An asparagine in a helix of the target, a YhcG N-terminal domain-containing protein from Bacteroides, lay against three consecutive residues of the starting nanobody's CDR3 loop. The site around it combined loop backbone, leucines and basic side chains.

Target sequence: METVQYDYKQILQRIVAEIKSSRIQVARKITSATMELYWNIGKELSAQHLSKGYGAQVVEMLASDLQKEFPGTTGFSSRNLWEMKRFYERYCGESQKLQQSVAVLPWGHNLLLMSKCKNPEEIYFYATRSTELGWTRDVLLNYIKADAFSTREEQPKLHNFKETLPECLQEQAEEMLKSRYNLEFLGITKPILELELERRLVDKIKTFLLELLCKPLHNISYANKFIMQSDLN

Starting nanobody: QVQLVESGGGLVQPGGSLRLSCAASGSIEDIEEMGWYRQAPGEQRESVASMDFDGDTDYADSVKGRFTISRDNAKNTVALQMNSLKPEDTAVYYCHALVLDPFDFRNYWGQGTQVTVSS

The two are predicted to dock like this:
């Protein structure tokens, strides 16, 4: 008979890691959906041939009307609509490789790249590093300011990304999850809201805890009694 | 959430100078740009000067060469040096911060400070 030594802290750490991993996966889906939406809005604005001169009033009216149509949702300021147009126009003629690399970046990262970088190879370098290493917007900005692209072969002078990778991914996910209203607007689950996603995560935690309780582990009975007393339903 | 506190307004004669200052506090890491707007009685609020997080500046045509925006990152402040003031510069001046969240831009405003240019 195998004896499993109970360690409440280790069980807690595994559950916390599972929740964080799930949040990162949700945030990446939200990011891709947001970029697809902004691309499509930008494409429509580009097709209407709007310009900052005559078109400025049209874009202001559109921003106001979208906010009335989708109350409580952010994303539809006049400034942001112009940036969506810029996003489509900046990349619509670029390679599929570059388009795919920016399509999975958070909006703040994309705004930064469009503002600070013009070279497609440079954009690709920063976009792929941001995605692979989980860079926050501030981290990306610091590497752009340090001109990491030009010195990429001297990378031992840069930070060791492997040692901070889980924290960087968590920071990126937290930035994306700050606005609950926009999660509903994106229709990630149609009218099945964030509450349904959180319920699925809670159900997964309950199942995991029940599996632990079904094993004959005398040392965990106290801790599980406190956990089972919480009203997760 | 960002809070902005202005100072430095007042009464000055034509041709004079004033320096406005604005201190930002709260969640200041997400500030995309800071700057100054103004609103004269019976007019719409207009942009005067702005500076992004990288130090790039933009000025209204009516103030170019006379106004200078500057930043002290150690104190999270932005200042507006206003020289060669004219009566048409009379307005309430508002500190402005543009904050980027994952989906949109948000605007934050100070309470405003009066600048009056009269003989």
């Amino acid at each position: 008979m195998e004896t499993v030594q109970y360690d409440y802290k280790q069980i807690l750490q595994r559950i916390v890691a599972e929740i964080k991993s799930s949040r990162i996966q949700v945030a990446r889906k939200i990011t891709s959906a947001t970029m697809e939406l902004y691309w499509n809005i930008g494409k429509e604005l580009s097709a209407q041939h709007l310009s900052k001169g005559y078109g400025a009033q049209v874009v202001e009216m559109l921003a106001s009307d979208l906010q009335k149509e989708f109350p409580g949702t952010t994303g539809f300021s006049s400034r942001n609509l112009w940036e969506m147009k810029r996003f489509y126009e900046r990349y619509c003629g670029e390679s599929q490789k570059l388009q795919q690399s920016v399509a999975v970046l958070p909006w703040g990262h994309n705004l930064l790249l469009m503002s600070k970088c013009k070279n497609p190879e440079e954009i690709y370098f920063y976009a792929t590093r941001s995605t692979e290493l989980g860079w926050t917007r501030d981290v990306l900005l610091n590497y752009i300011k340090a001109d990491a692209f030009s010195t990429r072969e001297e990378q031992p002078k840069l930070h060791n990304f492997k040692e901070t990778l889980p924290e960087c991914l968590q920071e990126q996910a937290e930035e994306m999850l700050k606005s609950r209203y926009n999660l509903e607007f994106l229709g990630i689950t149609k009218p099945i809201l964030e509450l349904e996603l959180e319920r699925r995560l809670v159900d997964k935690i309950k199942t995991f805890l029940l599996e632990l309780l079904c094993k004959p582990l005398h040392n965990i009975s106290y801790a599980n009694k406190f956990i089972m007393q919480s009203d997760l339903n | 959430q960002v809070q902005l506190v202005e100072s430095g307004g007042g009464l000055v004669q034509p041709g004079g100078s004033l320096r406005l200052s604005c201190a930002a506090s709260g969640s200041i890491e997400d500030i995309e740009e800071m700057g100054w707007y103004r609103q004269a009685p019976g007019e719409q609020r207009e942009s005067v000067a702005s500076m992004d997080f990288d130090g790039d500046t933009d000025y209204a045509d009516s103030v170019k060469g006379r106004f200078t925006i500057s930043r002290d990152n150690a104190k999270n402040t932005v200042a507006l040096q206003m020289n060669s003031l004219k009566p048409e510069d009379t307005a309430v001046y508002y500190c402005h911060a543009l904050v980027l969240d994952p989906f949109d831009f948000r605007n934050y405003w100070g309470q405003g400070t009066q600048v009056t240019v009269s003989s």

All structures and outcomes here were computed, and none was confirmed by experiment. Numbering runs sequentially along each chain and follows no antibody scheme. Residues belong to the binder unless assigned to the target. Each design was made from, and compared with, the best so far, called the reference.

## Design 1: positions 103 and 104

Phenylalanine 103 was mutated to tryptophan and aspartate 104 to tyrosine. In CDR3, Phe103 had rested against target Ile30, Thr34, Met176, Ser179 and Asn182, while Asp104 hydrogen-bonded to the target backbone from Gly75 to Ser77. The substitutions greatly reduced predicted affinity. No reliable pose emerged, so crowding and lost hydrogen bonds were only plausible causes.

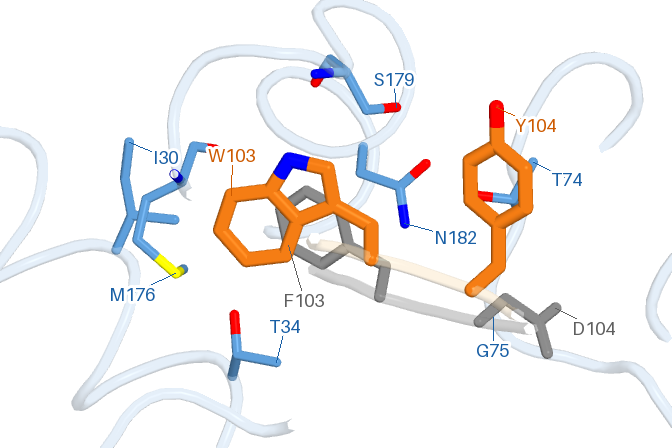
Phenylalanine 103 to tryptophan and aspartate 104 to tyrosine on the reference pose, with old side chains gray, new ones orange and target residues, including Thr34 and Gly75, blue. These views use one predicted model apiece and draw its polar contacts as dashes; only those that persist from model to model count as bonds in the text.

## Design 2: positions 33 and 101

Glutamate 33 to tryptophan, in CDR1, accompanied aspartate 101 to glutamine, in CDR3. Glu33 had lacked a stable partner, and Asp101 only grazed target Thr74. The computed effect on affinity was severely detrimental. The binder could not be placed with confidence, which those sparse contacts did not explain.

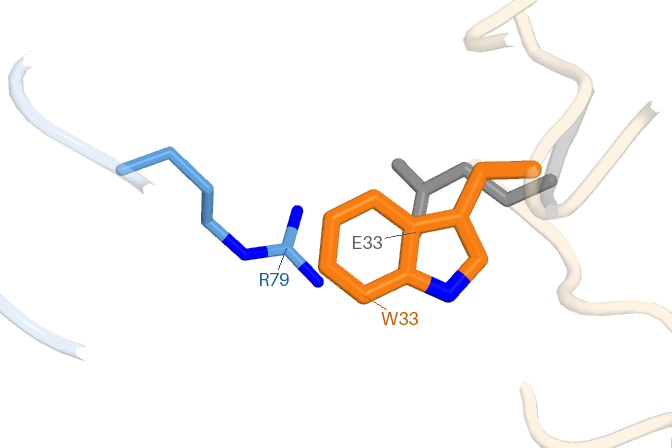
Glutamate 33 to tryptophan on the reference pose, with target Arg79.

## Design 3: positions 103 and 105

Phenylalanine 103 was mutated to tyrosine and phenylalanine 105 to leucine. The first ring had occupied the site by target Thr34, and the second lay against target Arg79, Asn80, Glu83 and Leu111. Grafting both mutations onto the reference improved its modelled grip, and they were carried forward.

Tyr103 hydrogen-bonded to target Thr31 and reached target Met35 and Trp107, while the Leu105 backbone bonded to target Ser77 and Asn80. The loop perhaps seated better, though neither mutation could be credited separately.

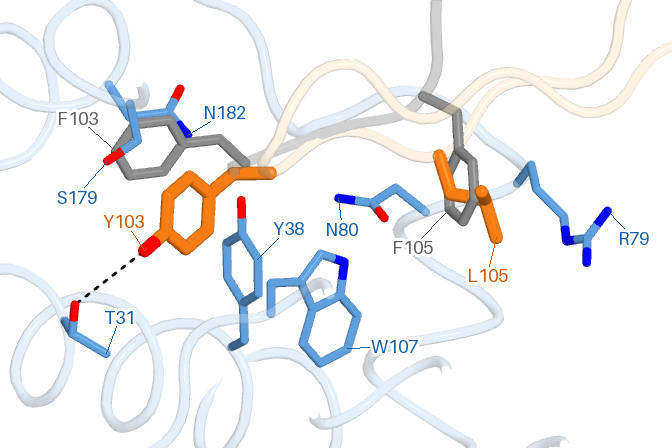
Phenylalanine 103 to tyrosine and phenylalanine 105 to leucine, with target Thr31, Arg79, Asn80 and Trp107.

## Design 4: positions 32 and 98

Glutamate 32 to arginine, in CDR1, came with leucine 98 to glutamate, in CDR3. Glu32 had formed a salt bridge with target Arg137, and Leu98 had brushed target Arg79. The variant was predicted to bind more tightly and became the reference.

Glu98 paired with target Arg79, whereas Arg32 scarcely reached target Leu111 and Ser115. Asp30 took over the bridge to target Arg137, and Asp54 gained one to target Lys116, so the benefit may have been partly indirect.

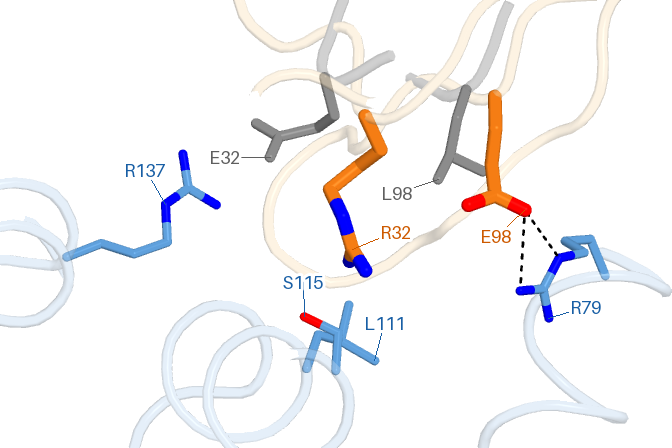
Glutamate 32 to arginine and leucine 98 to glutamate, with target Arg79, Leu111, Ser115 and Arg137.

## Design 5: position 53

Phenylalanine 53 to glycine removed a CDR2 ring that had covered target Leu112 and Leu141. The substitution reduced predicted affinity. Gly53 made no lasting contact, suggesting that burial of these leucines had helped hold CDR2 in place.

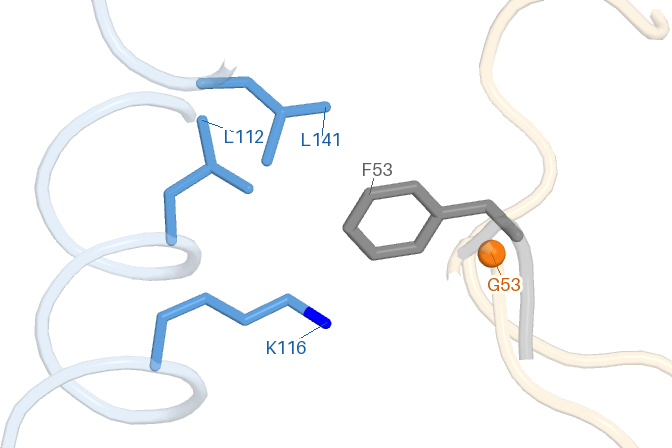
Phenylalanine 53 to glycine, with target Leu112, Lys116 and Leu141.

## Design 6: positions 53 and 54

Phenylalanine 53 to glycine was joined by aspartate 54 to asparagine. Beside the ring's leucine contacts, Asp54 had bridged target Lys116 and Lys145. The expected effect on affinity was strongly detrimental, and no dependable pose was found. Neutralizing the acid probably compounded the loss of the ring, since an amide cannot form salt bridges.

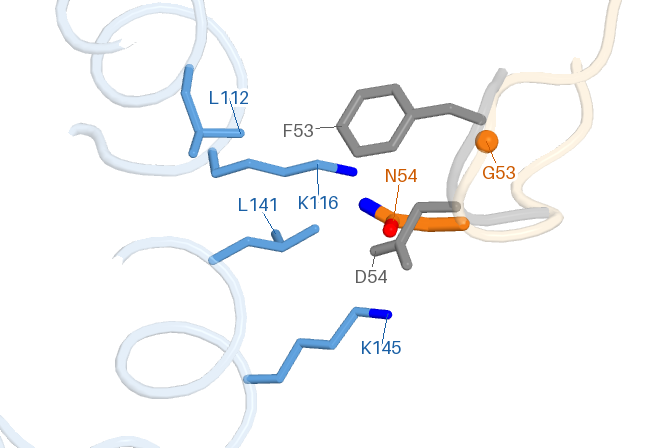
Phenylalanine 53 to glycine and aspartate 54 to asparagine on the reference pose, with target Leu112, Lys116, Leu141 and Lys145.

## Design 7: position 52

Aspartate 52 to arginine reversed a CDR2 charge that had paired with target Lys116. Introducing it into the reference greatly loosened the modelled grip. The pose was uncertain, but a long cation facing a lysine would be expected to turn attraction into repulsion.

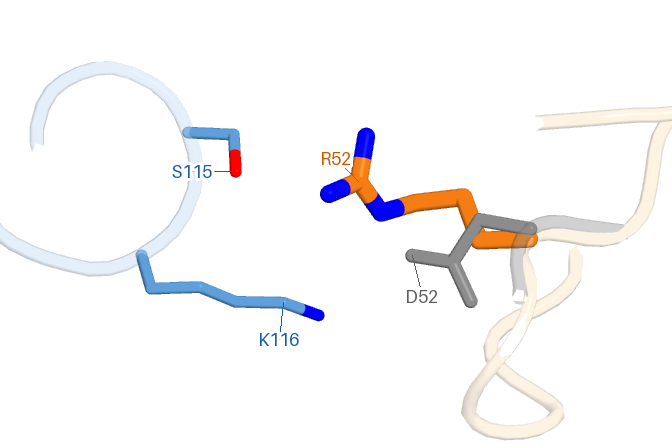
Aspartate 52 to arginine on the reference pose, with target Ser115 and Lys116.

## Design 8: positions 32 and 52

Arginine 32 to leucine was combined with aspartate 52 to arginine. Arg32 had skimmed target Leu111 and Ser115, and Asp52 had bridged target Lys116. The variant was predicted to bind far less tightly and had no trustworthy pose. Arg52 alone had produced such a loss, leaving the leucine's contribution unknown.

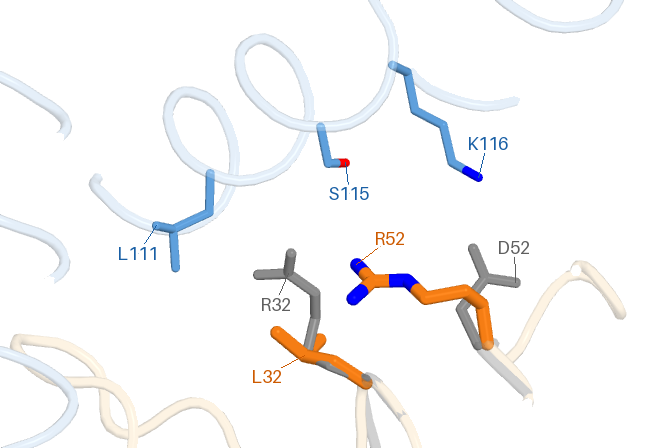
Arginine 32 to leucine and aspartate 52 to arginine on the reference pose, with target Leu111, Ser115 and Lys116.

## Design 9: position 98

Glutamate 98, the salt-bridge partner of target Arg79, was mutated to alanine. The substitution enhanced predicted affinity and was retained. Ala98 hardly touched that arginine, which now hydrogen-bonded to Asn107. The salt bridge may not have repaid the cost of stripping water from the glutamate, or the smaller residue may have left the arginine room to settle.

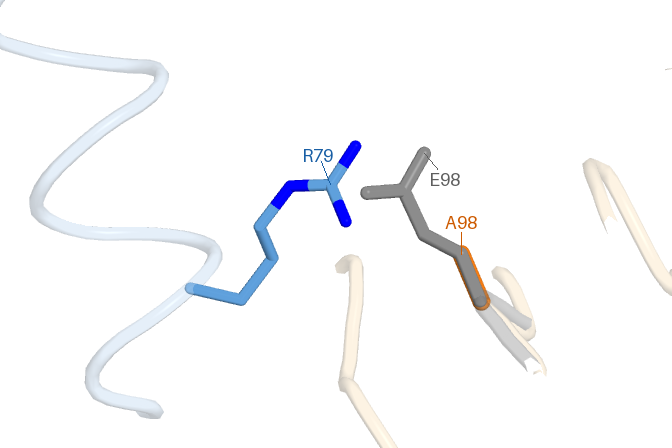
Glutamate 98 to alanine, with target Arg79.

## Design 10: position 52

Aspartate 52 to arginine was tried in the Ala98 reference, where Asp52 still paired with target Lys116. The computed effect on affinity was highly detrimental. No pose could be assigned confidently, and charge repulsion remained the likely cause.

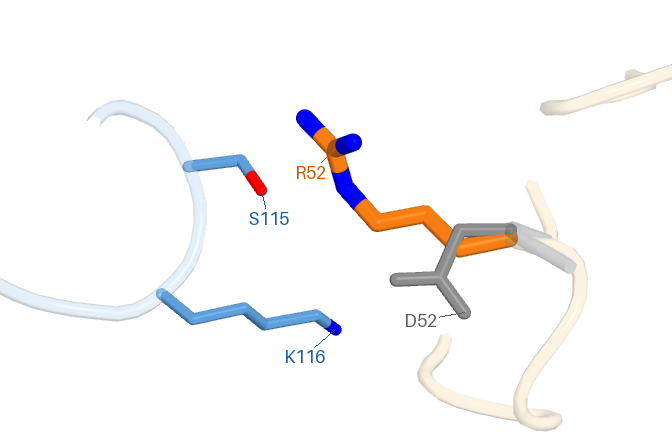
Aspartate 52 to arginine overlaid on the reference pose, beside target Ser115 and Lys116.

## Design 11: positions 52 and 53

Aspartate 52 to arginine and phenylalanine 53 to glycine altered neighbours that had engaged target Lys116, Leu112 and Leu141. Grafting them onto the reference sharply weakened its predicted grip. The complex had no reliable geometry, presumably because CDR2 had given up both an ion pair and nonpolar packing.

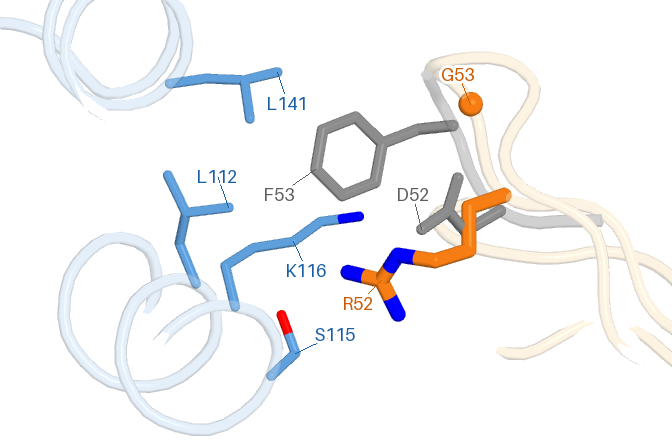
Aspartate 52 to arginine and phenylalanine 53 to glycine on the reference pose, with target Leu112, Lys116 and Leu141.

## Design 12: position 32

Arginine 32, which by now lay near the like charge of target Arg137, was mutated to phenylalanine. Taken alone, this mutation was predicted to tighten binding, and the design became the reference. Phe32 rested on target Leu111. The gain probably came from exchanging a repulsion for a hydrophobic contact.

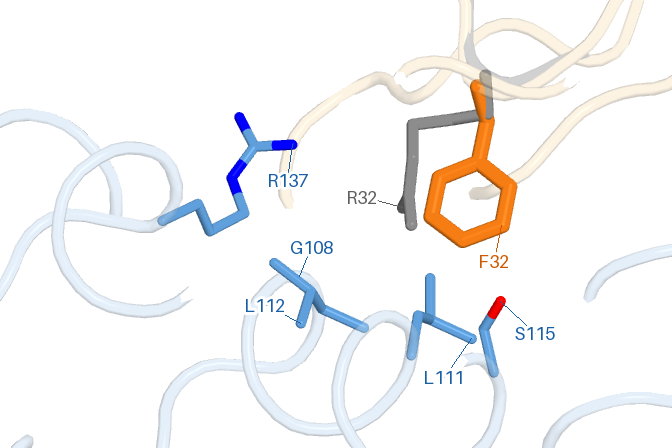
Arginine 32 to phenylalanine, with target Leu111, Leu112 and Arg137.

## Design 13: positions 100 and 102

Leucine 100 was mutated to isoleucine and proline 102 to glycine, both in CDR3. Leu100 had contacted target Leu111, and Pro102 had grazed target Trp107 and Gly108. The substitutions lowered predicted affinity.

Ile100 kept the leucine contact and added target Arg137, but Gly102 had no steady partner and Asp104 lost its bond to the backbone of target Ser77. Replacing a rigid proline may have slackened the loop, although the isoleucine could also have contributed.

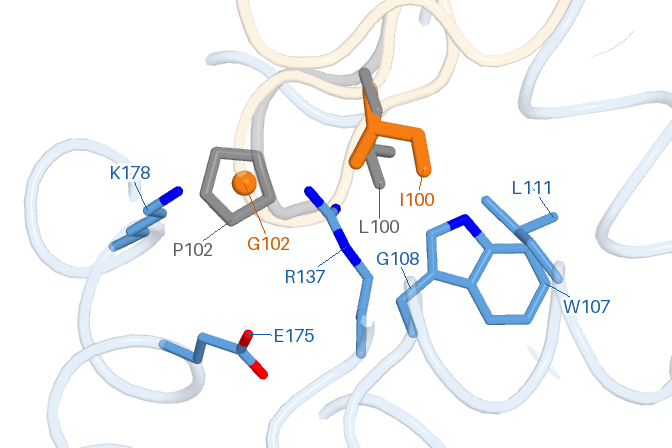
Leucine 100 to isoleucine and proline 102 to glycine, with target Trp107, Gly108, Leu111 and Arg137.

## Design 14: positions 32 and 103

Phenylalanine 32 to leucine accompanied tyrosine 103 to methionine. Phe32 had lain on target Leu111, and Tyr103 against target Thr34, Ser179 and Asn182. The expected effect on affinity was detrimental.

Met103 kept the backbone hydrogen bonds to target Tyr38 and Asn80 and still packed in the site, but Leu32 merely brushed target Arg137. Glu33 lost a bridge to target Arg79, and Phe53 left target Leu112 and Lys116. This suggested poorer seating of CDR1 and CDR2, without isolating either mutation.

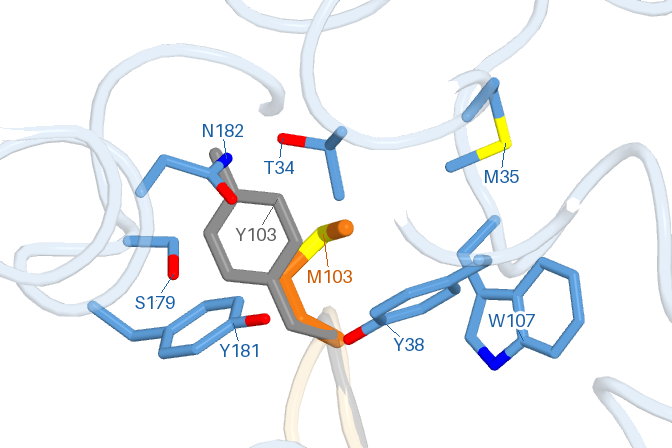
Tyrosine 103 to methionine, with target Thr34, Tyr38, Trp107 and Asn182.

## Design 15: positions 52 and 102

Aspartate 52 to arginine was paired with proline 102 to glycine. Asp52 had bridged target Lys116, while Pro102 lightly touched target Trp107 and Gly108. Adding both mutations to the reference greatly loosened its modelled grip.

Arg52 lay near target Arg86, Gly102 grazed target Ser179, and Asp54 lost its bridge to target Lys145. The two adjacent arginines fitted the inference that this surface disfavored a cation at position 52.

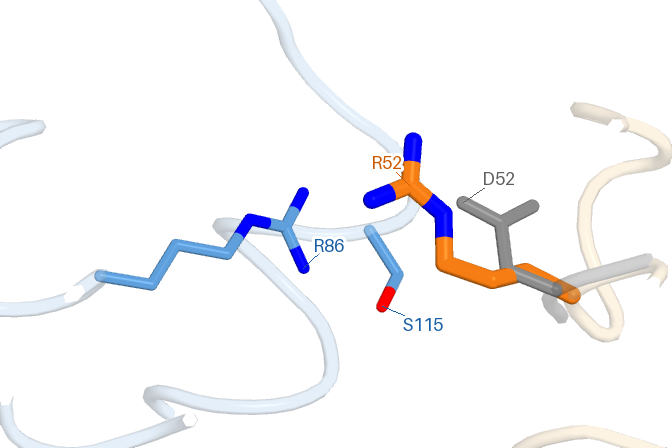
Aspartate 52 to arginine, with the reference binder laid onto the new pose beside target Arg86 and Ser115.

## Design 16: positions 31 and 53

Isoleucine 31 to methionine, in CDR1, came with phenylalanine 53 to glycine. Ile31 had made no consistent contact, whereas Phe53 lay across target Leu112, Lys116 and Leu141. The variant was predicted to bind less tightly. Neither new residue engaged the target steadily, and Asp54 parted from target Leu141. As in design 5, the missing ring was the likely cause.

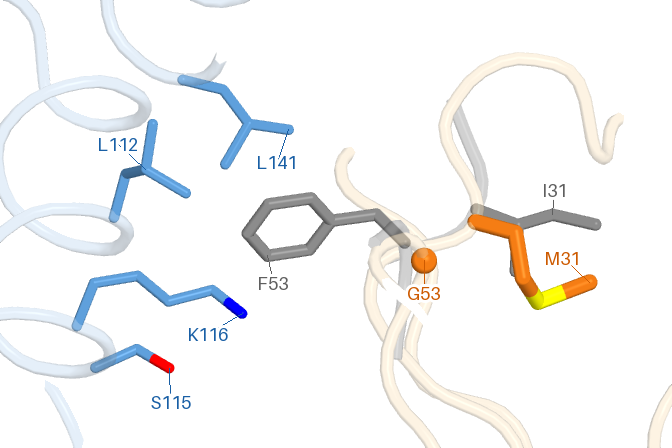
Isoleucine 31 to methionine and phenylalanine 53 to glycine, with target Leu112, Lys116 and Leu141.

## What the predictions favored

Design 12 was the best overall, with a confidently modelled interface and predicted binding far better than that of the starting nanobody. It differed from the start by Phe32, Ala98, Tyr103 and Leu105.

Final sequence: QVQLVESGGGLVQPGGSLRLSCAASGSIEDIFEMGWYRQAPGEQRESVASMDFDGDTDYADSVKGRFTISRDNAKNTVALQMNSLKPEDTAVYYCHAAVLDPYDLRNYWGQGTQVTVSS

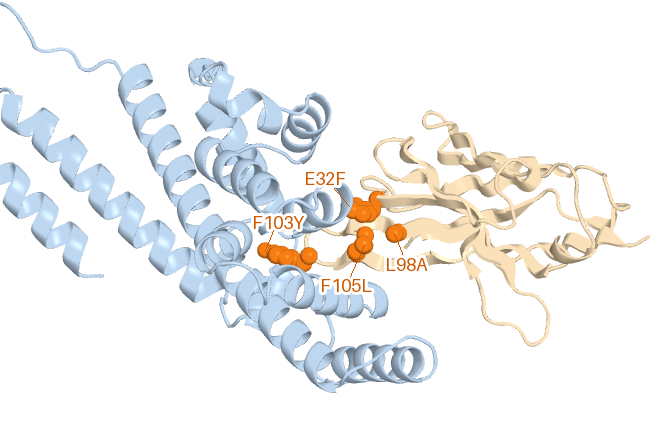
The final complex, with the target pale blue, the binder pale orange and side chains that differ from the start as orange spheres.

The predictions favored acids facing the target's basic residues and aromatic rings on its leucines. Asp52, Asp54 and Asp56 gathered around target Lys116, with Asp54 also reaching target Lys145, while Asp30 and Glu33 paired with target Arg137 and Arg79, respectively. Phe32 covered target Leu111, and Phe53 covered target Leu112 and Leu141.

In CDR3 they favored Tyr103 and Leu105 as a pair, both bonded through their backbones to target Asn80, with Asp104 between them holding the target loop at Gly75 and Ser77. Position 98 did better with a small alanine than with a salt-bridging glutamate.

Larger rings at 103 and 104, tryptophan at 33 and glycine at 102 were disfavored, but were tested only in double mutants. The clearest things to avoid were arginine at 52 and loss of the ring at 53.